The target is a HotDog ACOT-type domain-containing protein from the PVC group.

Target sequence: MKTYGHHIIVRQEHLNQYGYLFGGHVLSVIDGLAYIASVRTFPGRNFVTRAIEHAEFMAPARLGDLIEFQFGVERVGITSVVVRVKMFVRCGSCKGTGNLSFDGKIVMVCVDAEGCPVPVERRPAK

Starting minibinder sequence: SLEEREKLKEVLAQMFDLFQALEAKGASSEEIKRILEEAFRRLSADLNGYRSSMSFSKGRLRVEFKPRS

Backbone model:
Amino acid sequence: MKTYGHHIIVRQEHLNQYGYLFGGHVLSVIDGLAYIASVRTFPGRNFVTRAIEHAEFMAPARLGDLIEFQFGVERVGITSVVVRVKMFVRCGSCKGTGNLSFDGKIVMVCVDAEGCPVPVERRPAK
Amino acid sequence: SLEEREKLKEVLAQMFDLFQALEAKGASSEEIKRILEEAFRRLSADLNGYRSSMSFSKGRLRVEFKPRS
Repeated sequence: MKTYGHHIIVRQEHLNQYGYLFGGHVLSVIDGLAYIASVRTFPGRNFVTRAIEHAEFMAPARLGDLIEFQFGVERVGITSVVVRVKMFVRCGSCKGTGNLSFDGKIVMVCVDAEGCPVPVERRPAK
Repeated sequence: SLEEREKLKEVLAQMFDLFQALEAKGASSEEIKRILEEAFRRLSADLNGYRSSMSFSKGRLRVEFKPRS
């Protein structure tokens, strides 16, 4: 499985009223990463989010934290892929492993111009 | 449907925000669980195309949406 990395810094405009990263912003980033993993695996295809098989939330992120996402296609179906996305939170100057804050499996469905599911054009795994 | 897929993400985002708010206020694990369960019940009521579930334990909020068909 190919795993990709993506980093963001927590900024004030993305904080909720309690000083933590907005859930809507986090989910928007995660959705985009799932799309990126899908199209990098099947270039020239288009994908939409179908389902979230598992989503587990843990520690919050604060202003100035470094957020690291690790993501990649975990499973390939006929018309779909499952993308595993993990989010780690650490202070910007810290070394080593950050704290796991999100772990989820995003199901992406390959669609045509009309939005109908189509095969990803790979043979099913035997 | 497209509408349900957007609602699915919206429910998840609101659950995440509520979880963070409760943690920030120092609510007990039992209080957090009770409030999250009630909110999830209300927020997921319109997701008829999905079997929706959540659990909370050991400081972890787990949410799942499985299509019914």

All structures and binding outcomes here were computed, and none has been measured.

Changing F16V and D17Y in the binder's first helix gave a poorer predicted binder. F16 had rested against the target's G23, V26 and F57, and the smaller valine no longer reached V26. D17 had formed a hydrogen bond to the backbone of target G23, whereas tyrosine bonded to target Q17 and leaned on target Y18. Either difference could have mattered, and the starting design remained the template for further changes.

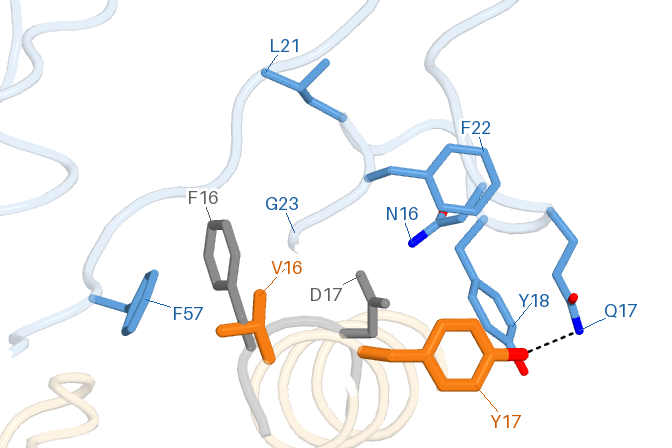
D17Y and F16V near target Q17, Y18, G23 and F57, with old side chains in gray, new ones in orange and target residues in blue. These views use one predicted model apiece and draw its polar contacts as dashes; a bond that most other predictions lack is treated as absent in the text.

A mutant combining A13H, F19L, E64Y and F65L suffered a large predicted loss. It could not be placed reliably on the target, so only the old contacts offer clues. In the helix, A13 had sat against target G23 and F19 against target F57 and M58. In the second strand, E64 had touched target E53 and F65 target I52. Histidine may have been too bulky for alanine's place, or the leucines too small to replace the rings.

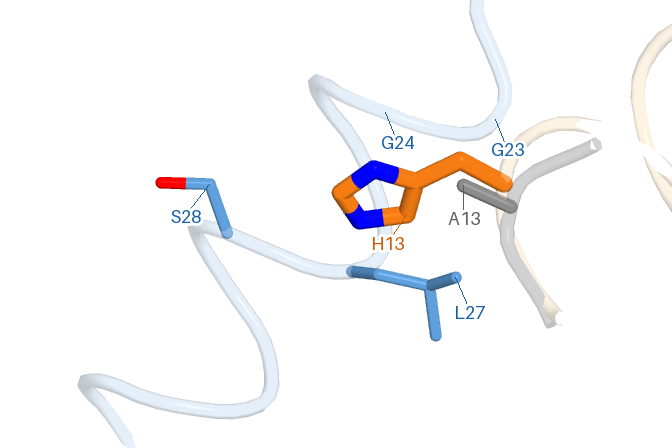
A13H beside target G23, G24, L27 and S28.

V63D with P67Y, both in the second strand, also made a far poorer predicted binder, again with no dependable model of the complex. V63 had shared a backbone hydrogen bond with target A55, and P67 had lain against target R50 and A51. Aspartate is a poor strand former and costly to bury, so it may have disrupted the pairing between binder and target strands, although the tyrosine could also have contributed.

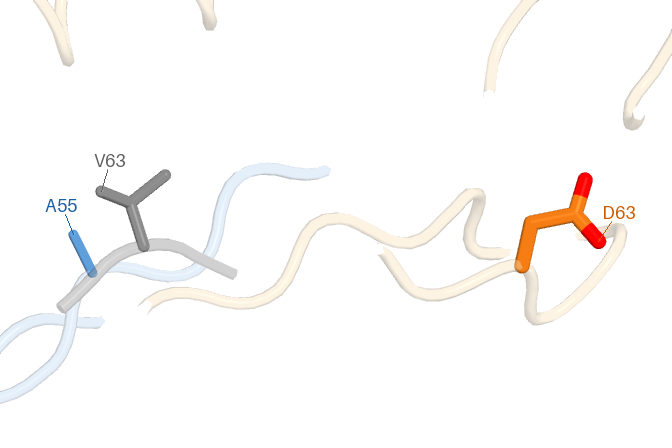
V63D near target A55, with the mutant laid onto the earlier design's pose.

Together, L8M, F16I, F19Y and L61M produced a predicted gain. L8 had only grazed the target, but the longer, flexible methionine settled against target A51 and I52. I16 kept target G23 and F57 while giving up V26, and Y19 kept F57 while giving up M58. In the second strand, M61 preserved the backbone bond to target F57, though not the packing against it. Binder Q20 also gained a hydrogen bond to target N16 and contact with F57. The hydrophobic face may have fitted better as a whole, but no single change could be credited. This mutant became the template.

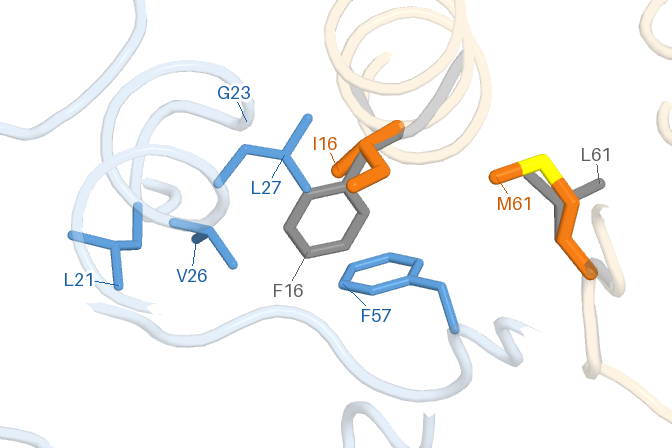
F16I and L61M near target G23, V26, L27 and F57.

A large predicted loss followed from D17M, K25E, V63L and E64Q. Methionine at 17 touched target F22, but its side chain could not replace aspartate's hydrogen bond to the target's G23 backbone. Position 25 stayed at the margin of target Y18, L63 kept the backbone bond to target A55, and Q64 added a bond to the backbone of target E53. The lost aspartate bond was a plausible cause, though the contacts hardly explained so large a drop.

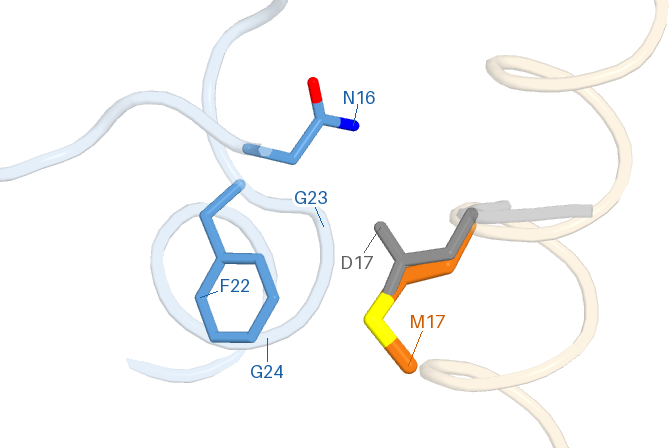
D17M among target N16, F22, G23 and G24.

The mutant carrying A13E and D17H was a poorer predicted binder than the template. Glutamate at 13 met target G24 in place of G23, while histidine lost the bond to G23 and only skimmed the target's loop from N16 to Y18. Binder Y19 and Q20 both lost contact with target F57. Glycines leave a helix backbone exposed, and this patch may suit short side chains that let the binder approach closely.

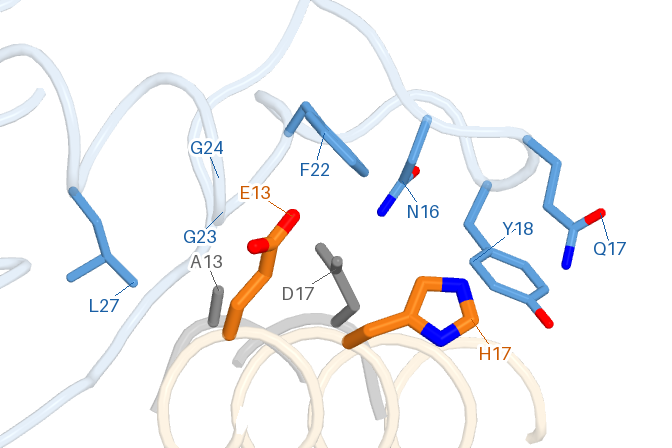
A13E and D17H near target N16, Q17, Y18, G23 and G24.

Pairing M61S with S69N led to a predicted loss. S61 kept the backbone bond to target F57 and touched that residue, while the binder's terminal position 69 only brushed target R50 in either form. Binder Q20 lost contact with F57, but L12 and Y19 gained contacts, so the picture was mixed. A small polar serine may have supported the hydrophobic cluster around F57 less well than methionine.

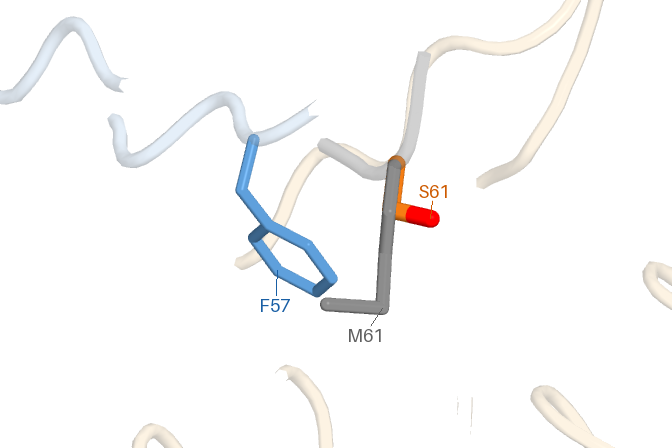
M61S next to target F57.

K25Q, Y50L, E64D and P67L left predicted binding about the same. Q25 formed a hydrogen bond to target Y18, and the shorter acid D64 bonded to the side chain and backbone of target H54. L67 covered target R50 and A51 as proline had. In the first strand, however, leucine lacked the hydroxyl needed to replace Y50's bond to the backbone of target R50. These effects may have cancelled out, and the template was kept.

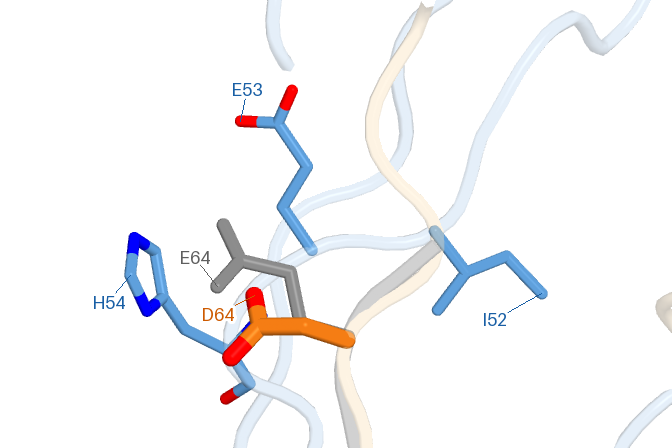
E64D alongside target I52, E53 and H54.

Introducing M8F, I16F, Y19F and V63I yielded a poorer predicted binder. The phenylalanines each reached further across the target, F8 to R50, F16 to V26 and F19 to M58, and I63 retained the backbone bond to target A55. Yet binder L12 lost target I52, and Q20 lost both its bond to target N16 and its contact with F57. The rigid rings may have made their contacts at their neighbours' expense.

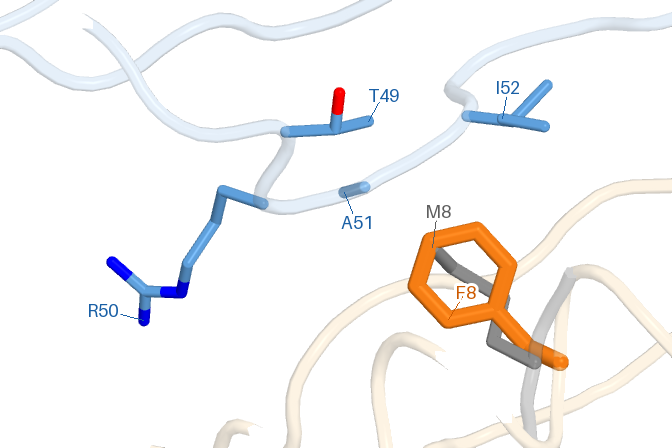
M8F near target T49, R50, A51 and I52.

With M8W, L12Q, Q20Y and A21Y, all in the first helix, the predicted loss was large. W8 extended to target T49, and Y21 lay on target Y18 as alanine had. Polar Q12 kept target L27 but lost I52. Tyrosine at 20 retained only target P60, giving up glutamine's hydrogen bonds to target N16 and L21 and its packing with target Y20 and F57. Added bulk and a polar group in the hydrophobic face probably disturbed the fit.

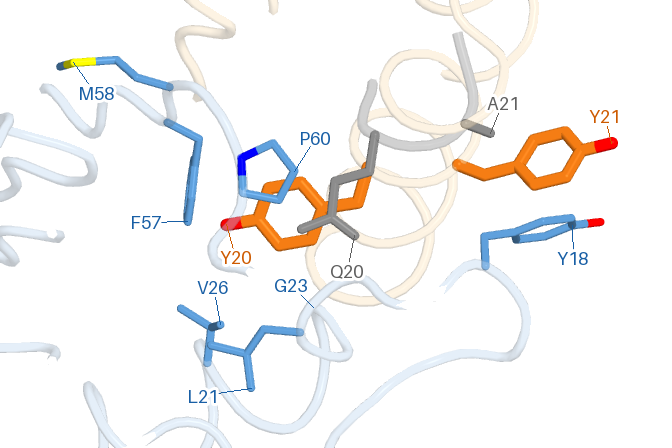
Q20Y and A21Y near target Y18, L21, F57 and P60.

A24F, K25N, R62Y and E64L amounted to a predicted loss. In the helix, F24 touched the same target Y18 and Y20 as alanine, and N25 remained marginal. In the strand, L64 still lay against target E53 and Y62 against target E56, but arginine's salt bridge to E56 was gone. That was the clearest difference, suggesting that a positive charge suited this acidic spot.

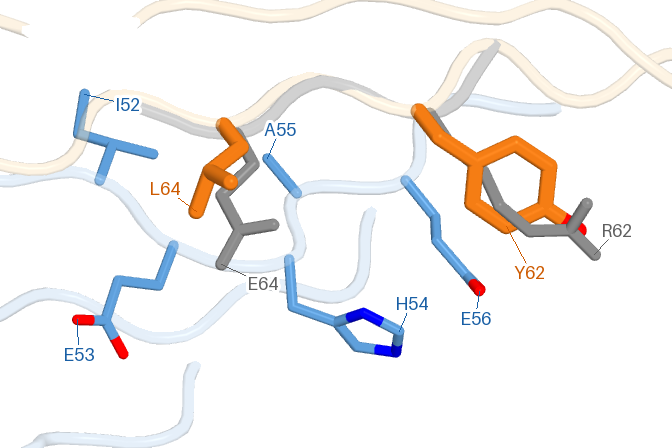
R62Y and E64L along the target strand from I52 to E56.

The combination of E23K and E64S was a better predicted binder. Binder position 23 made no lasting contact with the target before or after. E64 had pressed against target E53, acid beside acid, whereas serine only grazed that stretch and binder K66 now lay against E53. Relief of charge repulsion was a possible reason, although neutral residues at 64 had also appeared in poorer mutants, and E23K may have helped indirectly. Both changes entered the template.

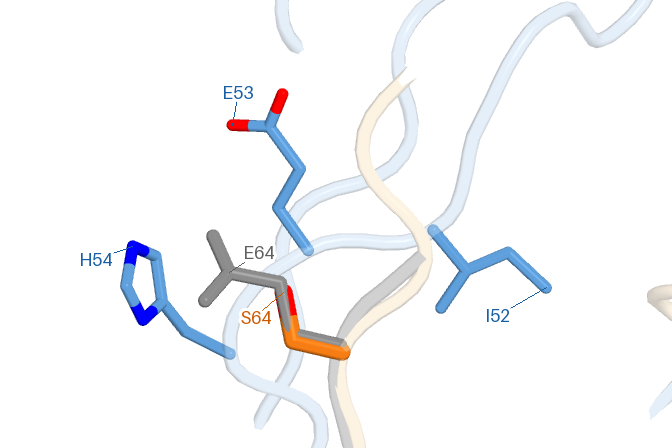
E64S opposite target I52, E53 and H54.

Y19F plus F65K brought a large predicted loss. No trustworthy arrangement of the complex emerged. Y19 had touched target F57, and F65 had shared a backbone bond with target I52. Phenylalanine at 19 had been compatible with a modelled interface before, which made F65K the likelier cause. Lysine would put a charge beside a hydrophobic target residue and might also weaken the binder's own core.

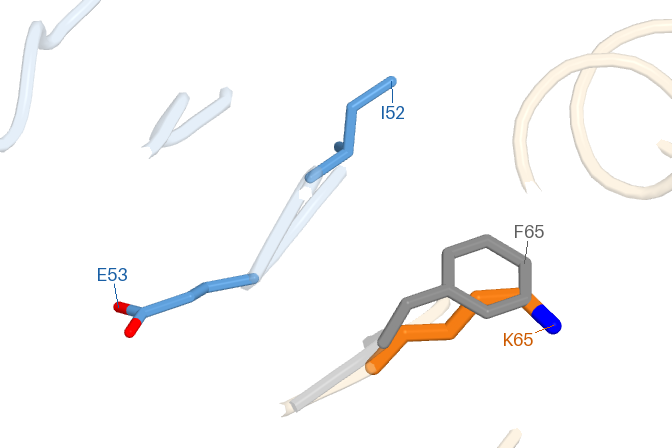
F65K near target I52 and E53.

The mutant with D17H, R60H, K66R and P67D proved a poorer predicted binder. D67 gained a salt bridge to target R50 but lost target A51. In the same strand, H60 exchanged arginine's salt bridge to target E56 for a hydrogen bond, and R66 drew away from target E53. H17 again lacked the bond to target G23, and binder Y19 and Q20 again lost target F57. The new charge pair apparently could not offset these losses.

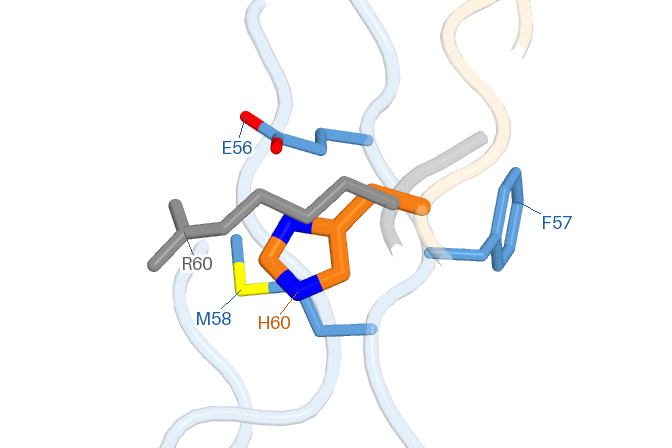
R60H beside target E56, F57 and M58.

A predicted loss also came with M8V, V11I, V63I and K66F. The short V8 held target I52 but no longer reached A51, and nearby binder R5 lost a bond to the backbone of target T49. Position 11 stayed clear of the target, and I63 kept its backbone bond to target A55. F66 touched target E53 and H54 but removed a positive charge beside the acid. Shorter reach at 8 or the lost charge could have been responsible.

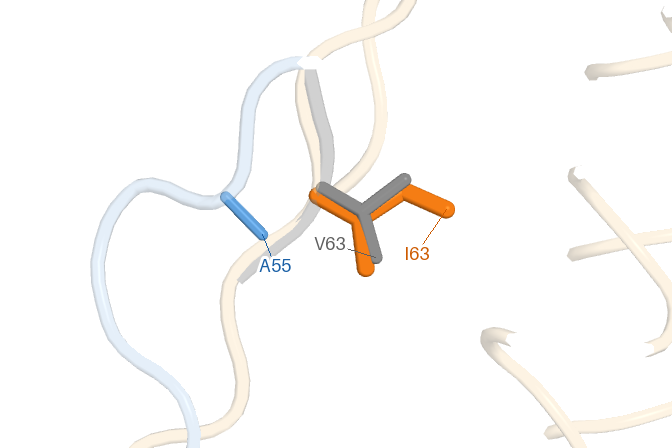
V63I next to target A55.

Q20S together with S69N delivered a predicted gain. Serine kept contact with target Y20 and P60 but gave up glutamine's hydrogen bonds to target N16 and L21 and its contact with F57. Binder M61 now rested against F57, and N69 merely brushed target R50. The contacts did not readily explain the gain, though a smaller residue at 20 may have eased crowding beside the target's loops. This mutant was adopted as the template.

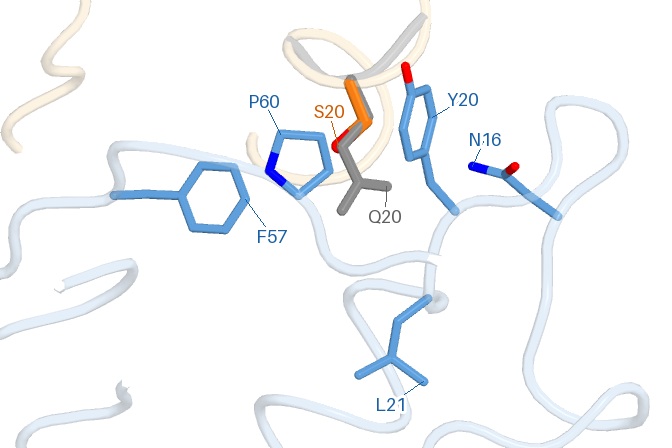
Q20S among target N16, Y20, L21, F57 and P60.

Restoring the original residues through I16F and Y19F made a poorer predicted binder. F16 regained target V26 and F19 regained target M58, but binder S20 lost target P60 and K25 lost target Y18. The rings may have shifted that end of the helix away from the target's loops. The comparison favored I16 and Y19 as a pair, without separating their effects.

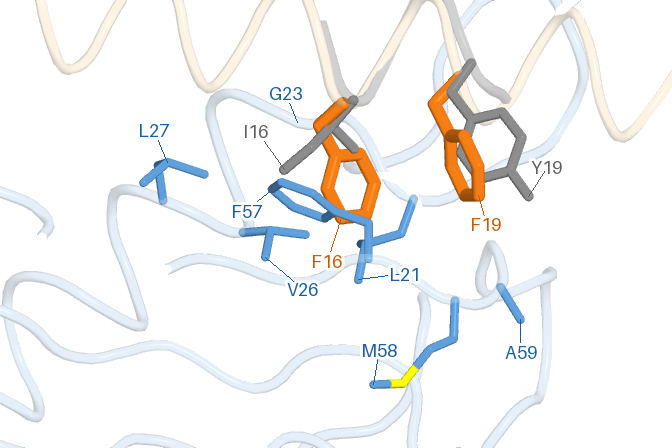
I16F and Y19F near target G23, V26, F57 and M58.

Y50N and S64V resulted in a predicted loss, so the template stood. Y50 had bonded to the backbone of target R50 and lain against A51, but the shorter asparagine made no persistent contact. V64, like serine, only skirted target E53 and H54. Binder M8, A13 and S20 also lost contacts. Losing tyrosine may have loosened the interface, although leucine at 50 had earlier been tolerated alongside other changes.

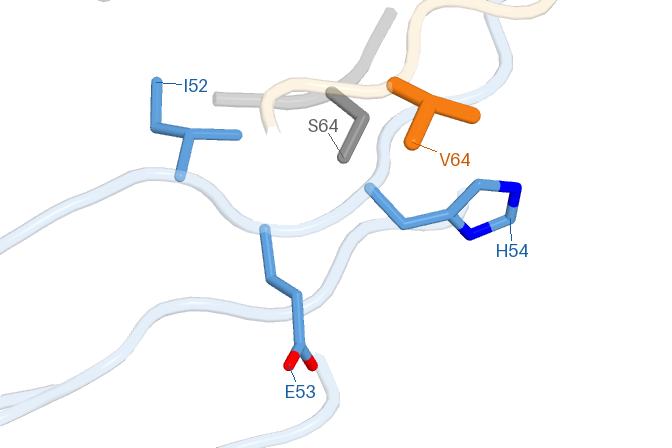
S64V by target I52, E53 and H54.

The best design overall carried L8M, F16I, F19Y, Q20S, E23K, L61M, E64S and S69N. It was a far better predicted binder than the starting design, with a confidently modelled interface.

Final sequence: SLEEREKMKEVLAQMIDLYSALKAKGASSEEIKRILEEAFRRLSADLNGYRSSMSFSKGRMRVSFKPRN

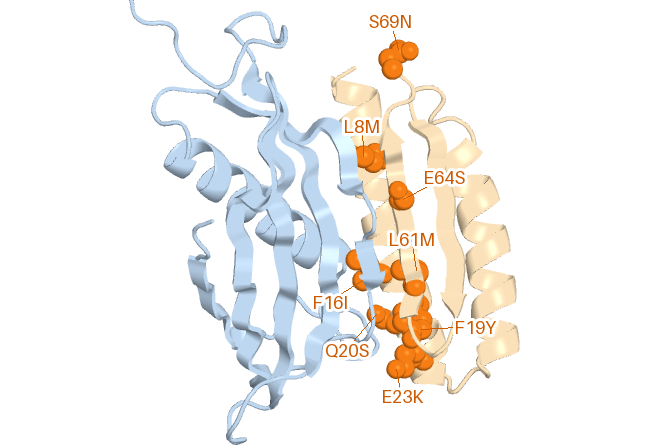
The whole final complex, with the target in pale blue, the binder in pale orange and side chains that differ from the start as orange spheres.

Against this target, the predictions favor a binder that pairs a strand with the target's own and lays a helix alongside it. Binder M61, V63 and F65 supplied the backbone bonds to target F57, A55 and I52. Hydrophobic side chains suited these positions, and the mutants that put a charge at 63 or 65 were far poorer predicted binders. The target's acidic E53 and E56 were best matched by basic residues at binder 60, 62 and 66, with a small neutral serine at 64. Binder Y50 and P67 covered target R50 and A51.

On the binder's helix, the predictions favor aliphatic M8, L12 and I16 across target A51, I52, L27 and F57, with Y19 beside F57 and K9 forming a salt bridge to target D31. Small residues at 13, 20, 21 and 24 suited the surface around target G23, Y18, Y20 and P60. Every mutant that replaced binder D17, and so lost its bond to the G23 backbone, showed a predicted loss. Because changes always came in groups, these preferences remain inferences, but they argue against adding bulky rings to the helix, burying polar groups in its hydrophobic face or removing the positive charges opposite E56.